A minibinder against a DUF1877 family protein, mutation by mutation

Our target is a DUF1877 family protein from the Terrabacteria group. Its binding site spreads across helices, strands and loops, mixing hydrophobic patches with many acidic side chains.

The target sequence: MATLMDLVAGETRDIVLAVSVDDVAGLSDPGRFVAHLPLGAGLDPTWLDLFSEACRIVTGSMEPPDFLDARRELDGGADLGERTIERVDRVWVEAVARVSDREVDRVAGRWIDLLDDEFGELPREEKPWIRELAGDLVTFARSARSAPDVLFAWSI

The starting binder, 68 residues long: EPHFGNMEEWVEYTRAEVAEAKRAYLAAEGDGASDERLAALRRRIKDIPIDNPNRYMRNRRADRAARR

Structure prediction before any mutation:
Amino acid sequence: MATLMDLVAGETRDIVLAVSVDDVAGLSDPGRFVAHLPLGAGLDPTWLDLFSEACRIVTGSMEPPDFLDARRELDGGADLGERTIERVDRVWVEAVARVSDREVDRVAGRWIDLLDDEFGELPREEKPWIRELAGDLVTFARSARSAPDVLFAWSI
Amino acid sequence: EPHFGNMEEWVEYTRAEVAEAKRAYLAAEGDGASDERLAALRRRIKDIPIDNPNRYMRNRRADRAARR
């Protein structure tokens, strides 16, 4: 019983097709998509709001907005099976991409603090993984700048 | 509008709601419902797994704001 989440950057139609046929391995193909970040099974989406907040605190910016406010309904109706798909607002992508290499560690540390406050003290063994994921989110956003679109796909 | 306090609550509620919406679609299809009615039911199936996690995230944000 786990949610599965992915961020994918590339051509809208190509992403929608890959998601609709459950081509998970294809999402990571750099010949097909500009970038792919699997967020894994069981991730609480509140984490992405807290990541956004960590970015704002460290950079002193009003951006990125909360991830909740940074998603938009995808136009048109494709049958996606058990997955849903949404467009990620470019404002969110650009703001995350602007997090400097110097700032990434501070964002990760602040993100862990916010997560501890929200959910109670996290297991110590998860903190290195969270630090790695913060870097991966920034790297994804930087790569995604060149892509025609950025989509968030998930299943319940 | 349900209040979801944790991830397990919204996931379980959403799975049940999607299953019910799918049953309603199949029943309407079997009864020869109009294309308009079937399209509306299909939209509901699509919207539930978007709306419920958004509600959960809104609930958590409101609760955080109240604590700060």
């Amino acid at each position: 019983m786990a949610t599965l989440m992915d961020l994918v950057a590339g051509e809208t139609r190509d992403i929608v097709l890959a998601v609709s046929v459950d081509d998970v391995a294809g999402l990571s193909d750099p010949g097909r998509f500009v970038a792919h970040l699997p967020l894994g099974a069981g991730l609480d989406p509140t984490w992405l709001d807290l990541f956004s907040e960590a970015c704002r605190i460290v950079t002193g910016s009003m951006e990125p907005p909360d991830f909740l406010d940074a998603r938009r309904e995808l136009d048109g109706g494709a049958d996606l099976g058990e997955r849903t798909i949404e467009r990620v607002d470019r404002v969110w992508v650009e703001a995350v991409a602007r997090v400097s290499d110097r700032e990434v560690d501070r964002v990760a540390g602040r993100w862990i603090d916010l997560l501890d406050d929200e959910f109670g003290e996290l297991p110590r063994e998860e903190k290195p993984w969270i630090r790695e994921l913060a870097g991966d989110l920034v790297t994804f956003a930087r790569s995604a700048r060149s892509a025609p679109d950025v989509l968030f796909a998930w299943s319940i | 509008e349900p209040h979801f306090g944790n991830m397990e609550e919204w996931v379980e509620y959403t799975r049940a709601e999607v299953a019910e919406a799918k049953r309603a679609y199949l029943a309407a299809e079997g009864d020869g419902a109009s294309d308009e009615r079937l399209a509306a039911l299909r939209r509901r199936i699509k919207d539930i797994p978007i709306d419920n996690p958004n509600r959960y995230m809104r609930n958590r944000r409101a609760d955080r704001a109240a604590r700060r």

The binder meets the site with two helices. The first lies against the target's Met1, Thr3, Gly42 to Pro45, and Ile156. The second crosses the target's Trp154 and Leu68, then presents arginines to its Glu53, Asp66, Asp69 and Glu118.

Every structure and outcome here is computed, with binding judged from models of the complex and nothing measured. Each variant mutates the best binder so far, which we call the incumbent.

We begin with p.Met57Val/p.Arg64Lys/p.Arg67Lys, predicted to perform far worse against the target than the incumbent. In the second helix, Met57 rests on the target's Pro45 and Leu68, while both arginines pair with its Glu118. Valine is shorter and less suited to helices, and lysine offers fewer hydrogen bonds, but no reliable pose emerges to show which matters.

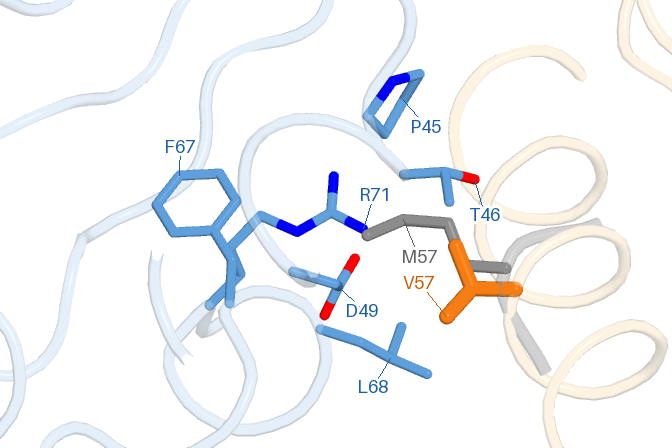
The binder's p.Met57Val near target Pro45, Phe67 and Leu68, with the old side chain gray, the new one orange and target residues blue. Dashes in these pictures mark polar contacts in a single prediction; some don't hold up in repeat predictions, and the text doesn't count them.

With p.Glu12Lys/p.Thr14Tyr in place, the binder is predicted to bind less well than the incumbent. Position 12, in the first helix, makes no lasting contact either way. Thr14 sits against the target's Ile156, whereas tyrosine finds no stable partner, and the binder's Met7 shifts its contacts. The larger ring may fit poorly here.

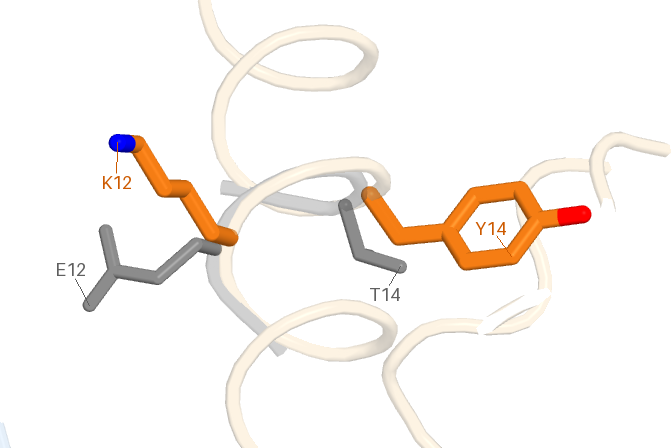
The binder's p.Thr14Tyr and p.Glu12Lys, with the old binder laid onto the new pose and no target residue close enough to draw.

After p.Glu12Gln/p.Asn54Asp, the modelled binder holds on far more loosely than the incumbent, and its placement is uncertain. Glu12 has no contact to lose, but Asn54 touches the target's Leu68 and hydrogen-bonds to its Arg71. Aspartate might seem a natural partner for arginine, yet a charge beside leucine, on an acidic surface, could be costly.

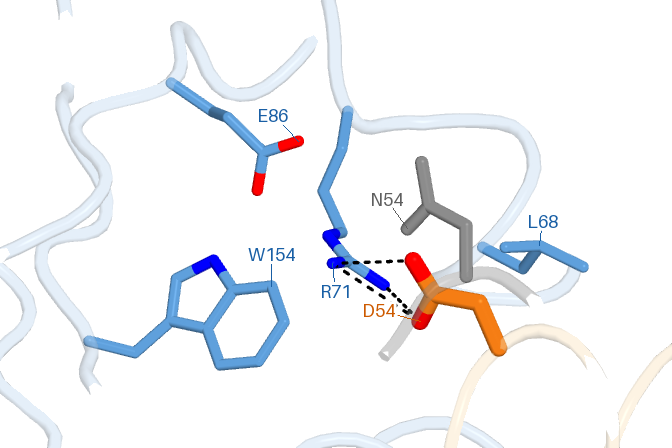
The binder's p.Asn54Asp with target Leu68, Arg71, Glu86 and Trp154.

With p.Val11Ser/p.Arg15His/p.Arg43Glu, the binder is predicted to underperform the incumbent badly, again without a dependable pose. Val11 only grazes the target, Arg15 lies along the target's Met1 and Ile156, and Arg43 pairs with its Glu73. Reduced packing and a reversed charge are both plausible causes.

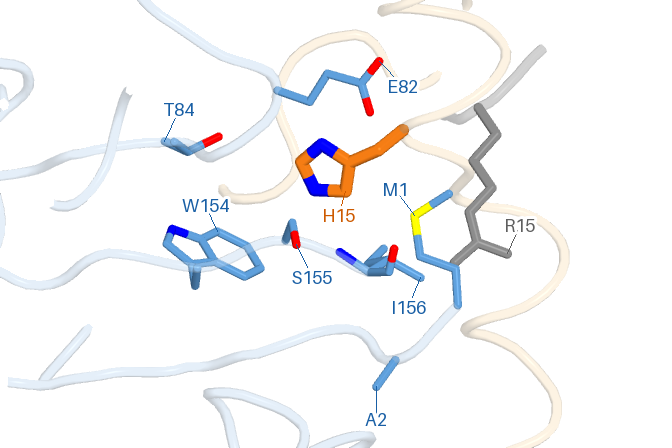
The binder's p.Arg15His near target Met1, Ala2 and Ile156.

Adding p.Val11Ile/p.Pro49Val should make binding tighter. The longer Ile11 settles against the target's Met1 and Thr3. Val49, like the proline, only brushes the target around Thr84 and Trp154, though removing proline may steady the second helix. The binder's Lys46 and Ile50 also gain contacts. We cannot divide the credit, and both mutations enter the incumbent.

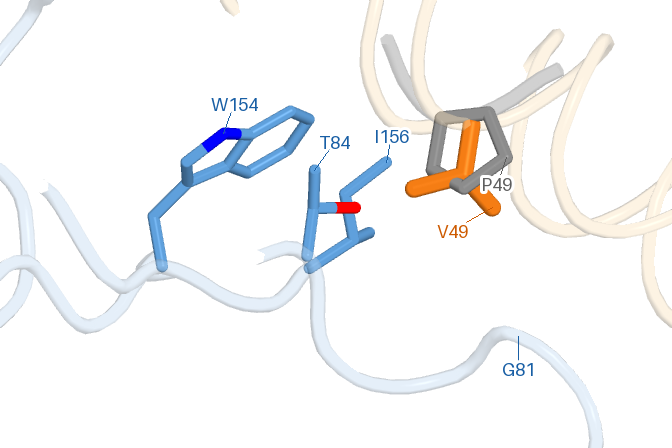
The binder's p.Pro49Val with target Gly81, Thr84, Trp154 and Ile156.

Predicted affinity after p.Met7Gln stands far below the incumbent's. Methionine covers the target's Thr3, Gly42, Leu43 and Asp44, while glutamine engages only Asp44, through packing and a hydrogen bond. In this setting, the polar contact apparently fails to repay the lost packing, so methionine stays.

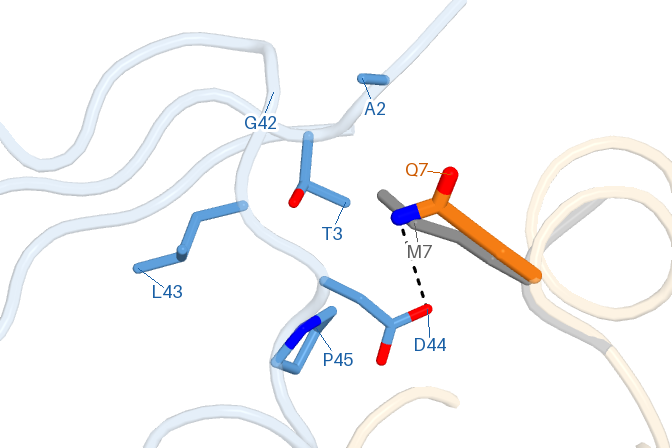
The binder's p.Met7Gln near target Thr3, Gly42, Leu43 and Asp44.

Against the target, p.Met7Gln/p.Ile11Val/p.Val49Leu is predicted to perform better than the incumbent. This time Gln7 hydrogen-bonds to the backbone of the target's Gly42 and Leu43. Val11 makes only light contact, while Leu49 reaches the target's Glu82, Thr84 and Ile156. So the same glutamine can appear in a loss and in a gain. Perhaps the smaller neighbour lets it settle, or perhaps leucine supplies the benefit. All three mutations carry forward.

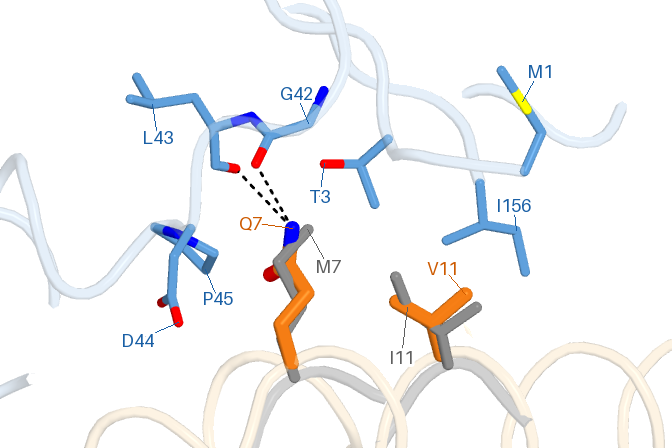
The binder's p.Met7Gln and p.Ile11Val near target Met1, Thr3, Gly42, Leu43 and Asp44.

With p.Arg15Val/p.Tyr56Asp/p.Arg68Lys in place, the modelled binder falls far short of the incumbent. Val15 loses arginine's hydrogen bond to the backbone of the target's Met1. Asp56 gives up tyrosine's packing on the target's Asp44 and Pro45, along with its hydrogen bond to Asp44. Lys68 preserves the salt bridge to the target's Glu53. The pose shifts, plausibly because both helices lose a support.

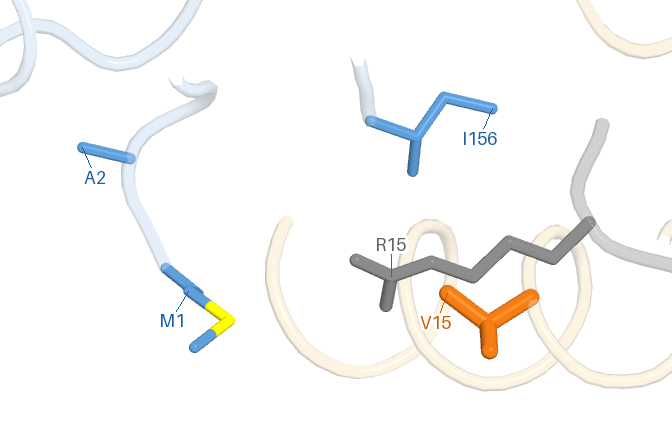
The binder's p.Arg15Val with target Met1, Ala2 and Ile156.

After p.Arg60Phe/p.Arg61Lys/p.Arg64Lys, the binder is expected to hold on more loosely than the incumbent. Phe60 still lies against the target's Thr46, Glu118 and Phe119, but cannot reproduce arginine's salt bridge and backbone hydrogen bond to Glu118. Lys61 keeps its acidic partners, while Lys64 switches its salt bridge from the target's Glu118 to Glu53, which the binder's Arg68 releases. Packing seems an incomplete substitute for those polar links.

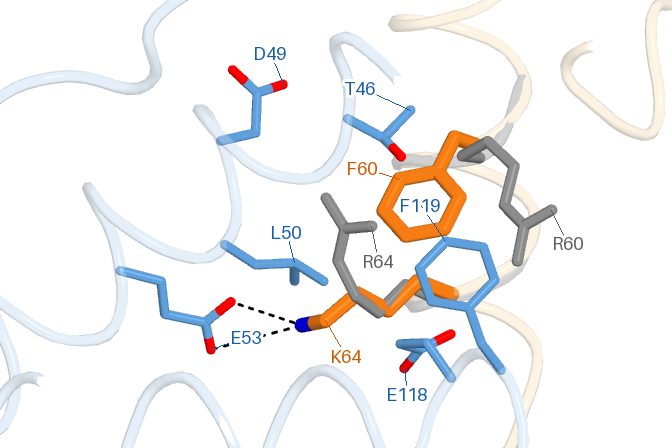
The binder's p.Arg60Phe and p.Arg64Lys near target Leu50, Glu53, Glu118 and Phe119.

With p.Leu49Phe, the binder underperforms the incumbent by a wide margin in the prediction. The ring retains contact with the target's Glu82 and Ile156 and exchanges Thr84 for Trp154. That hardly explains so large a drop, although a rigid aromatic may fit less comfortably than leucine.

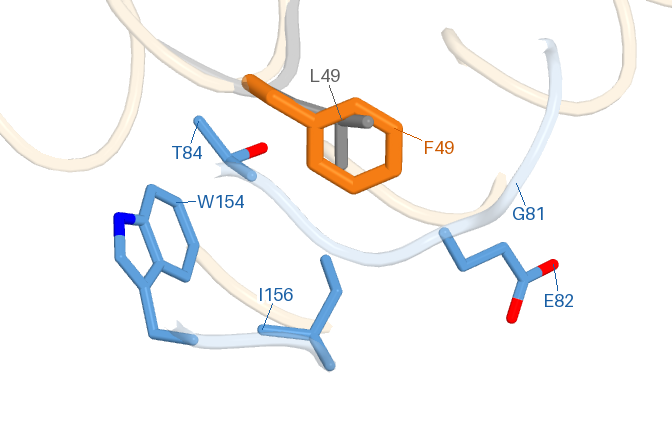
The binder's p.Leu49Phe with target Glu82, Thr84, Trp154 and Ile156.

Adding p.Arg42Ala/p.Ile50Val/p.Arg64Met should make binding much weaker. All three sit in the second helix. Ala42 and Val50 merely skim the surface where their longer predecessors packed against the target's Leu80 and Glu73, respectively. Met64 loses both the target's Leu50 and the salt bridge to its Glu118. Shorter reach and lost positive charge probably add up.

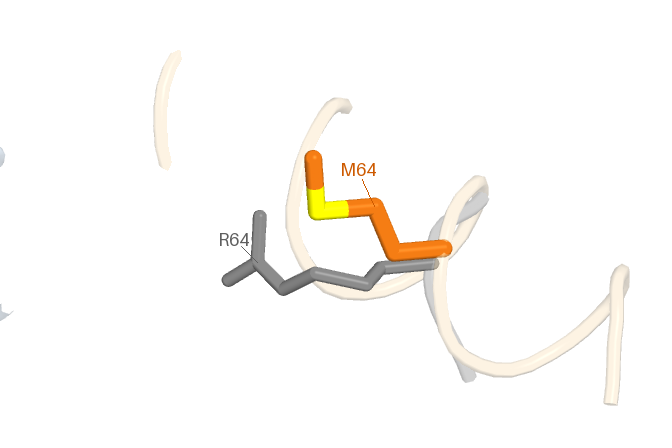
The binder's p.Arg64Met, with the old binder laid onto the new pose and no target residue close enough to draw.

Computed affinity after p.Asp51Asn/p.Met57Phe/p.Arg61Lys lies well below the incumbent's. Position 51 stays out of steady contact, and Lys61 still pairs with the target's Asp66 and Asp69. Phe57 adds the target's Asp44 and Trp154 to methionine's partners, but the binder's Gln7 loses its backbone hydrogen bonds and its Trp10 leaves the target's Pro45. The ring may gain contacts at the first helix's expense.

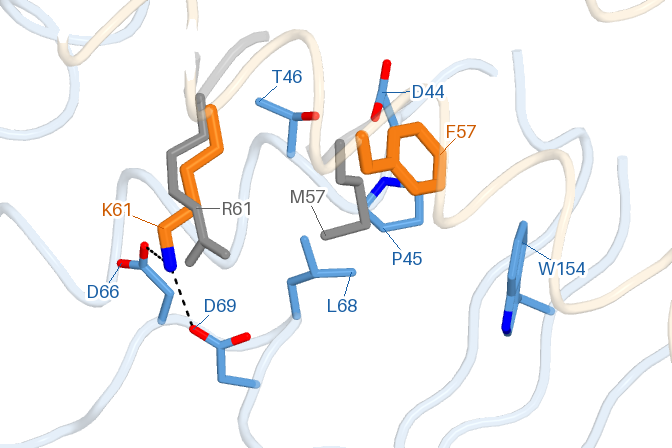
The binder's p.Met57Phe and p.Arg61Lys near target Asp44, Pro45, Asp66, Asp69 and Trp154.

Against the target, p.Arg60Asp is predicted to fare far worse than the incumbent, with no trustworthy pose. Arginine both packs and pairs with the target's Glu118. Aspartate is short and carries the same charge as that glutamate, so it likely sacrifices the packing and turns attraction into repulsion.

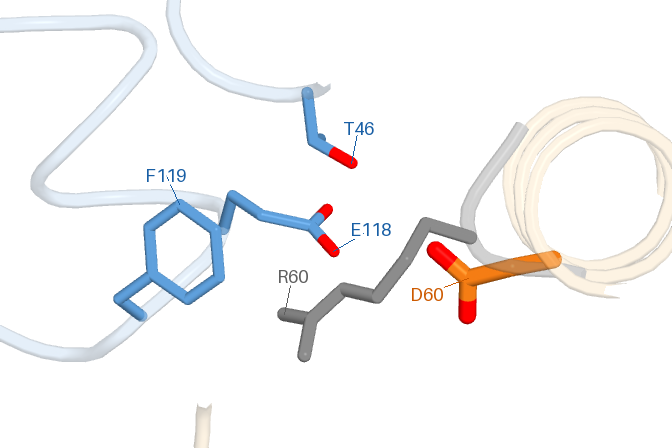
The binder's p.Arg60Asp with target Thr46, Glu118 and Phe119.

With p.Arg15Pro in place, the binder appears in the models to bind far less well than the incumbent, and cannot be placed with confidence. Proline lacks arginine's reach toward the target's Met1 and Ile156. It also cannot donate a backbone hydrogen bond, so it may distort the first helix.

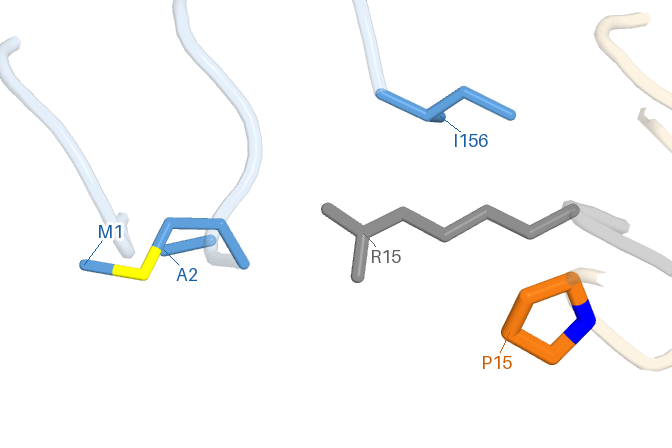
The binder's p.Arg15Pro, laid onto the earlier design's pose, with target Met1, Ala2 and Ile156.

After p.Pro53Leu, the binder is predicted to hold on more tightly than the incumbent. Proline packs only against the target's Trp154, while leucine also reaches its Pro45 and Arg71. Nearby contacts rearrange: the binder's Ile45 gains the target's Leu80, for instance, and its Lys22 loses a salt bridge to the target's Glu82. Fuller packing and a more regular helix could both help. This becomes the incumbent.

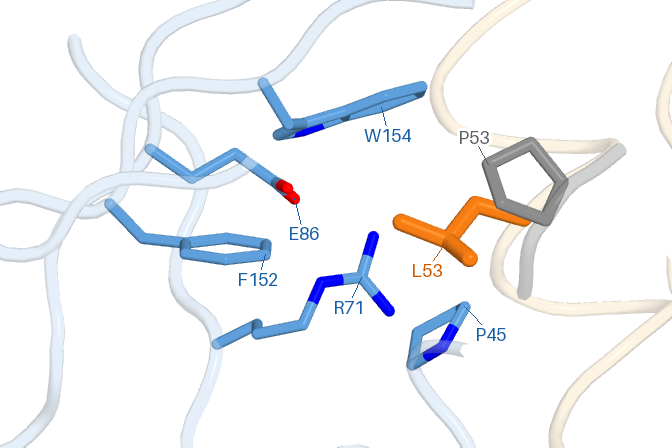
The binder's p.Pro53Leu near target Pro45, Arg71 and Trp154.

With p.Ile50His/p.Met57Lys, the binder is expected to trail the incumbent by a long way. Histidine loses most of isoleucine's packing on the target's Thr84 and Glu86. Lys57 forms salt bridges to the target's Asp49 and Asp66, but abandons its Pro45 and Phe67, and the binder's Asn54 and Arg58 slip off the target's Leu68. The new ion pairs seem unable to offset the lost packing.

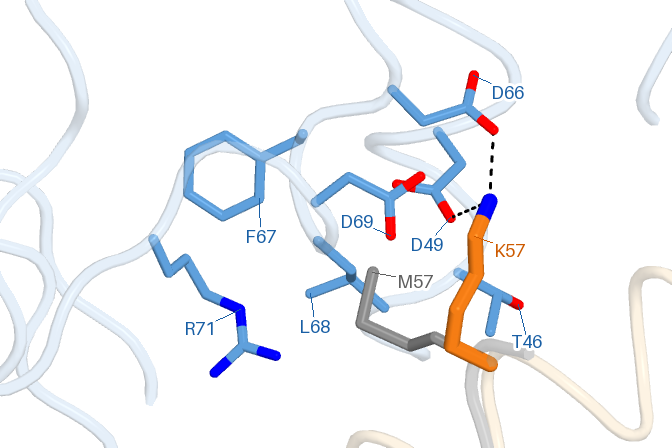
The binder's p.Met57Lys near target Asp49, Asp66, Phe67 and Leu68.

The best design overall therefore carries p.Met7Gln/p.Pro49Leu/p.Pro53Leu, with position 11 back to valine. Its interface is confidently modelled, and it is predicted to bind far better than the starting design.

Its sequence: EPHFGNQEEWVEYTRAEVAEAKRAYLAAEGDGASDERLAALRRRIKDILIDNLNRYMRNRRADRAARR

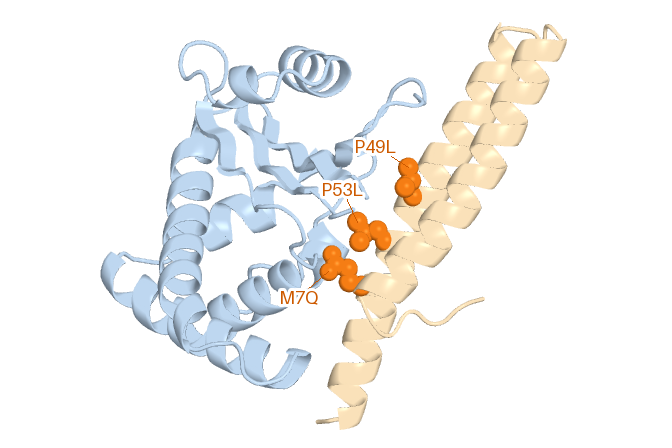
The whole final complex, with the target pale blue, the binder pale orange and side chains that differ from the start as orange spheres.

So what does this target want? The predictions favor aliphatic side chains through the middle of the binder's second helix: Leu49 against the target's Trp154 and Ile156, Ile50 on its Thr84 and Glu86, Leu53 among its Pro45, Arg71 and Trp154, and Met57 on its Pro45, Phe67 and Leu68. Beside these, they favor keeping the binder's Asn54 and Tyr56, which combine packing with hydrogen bonds. Further along, they favor positive charge facing the target's acids, especially the binder's Arg60 and Arg64 at the target's Glu118. On the first helix, the favored design keeps Trp10, Thr14 and Arg15 around the target's Ile156, and uses Gln7, which succeeds only in company with Val11 and Leu49.

The clearest things to avoid in the binder, according to the predictions, are phenylalanine at 49, aspartate at 60 and proline at 15, each tested alone. Tyrosine at 14, aspartate at 54 or 56, and replacements for Ile50 or Met57 also look unpromising, though we see them only alongside other mutations.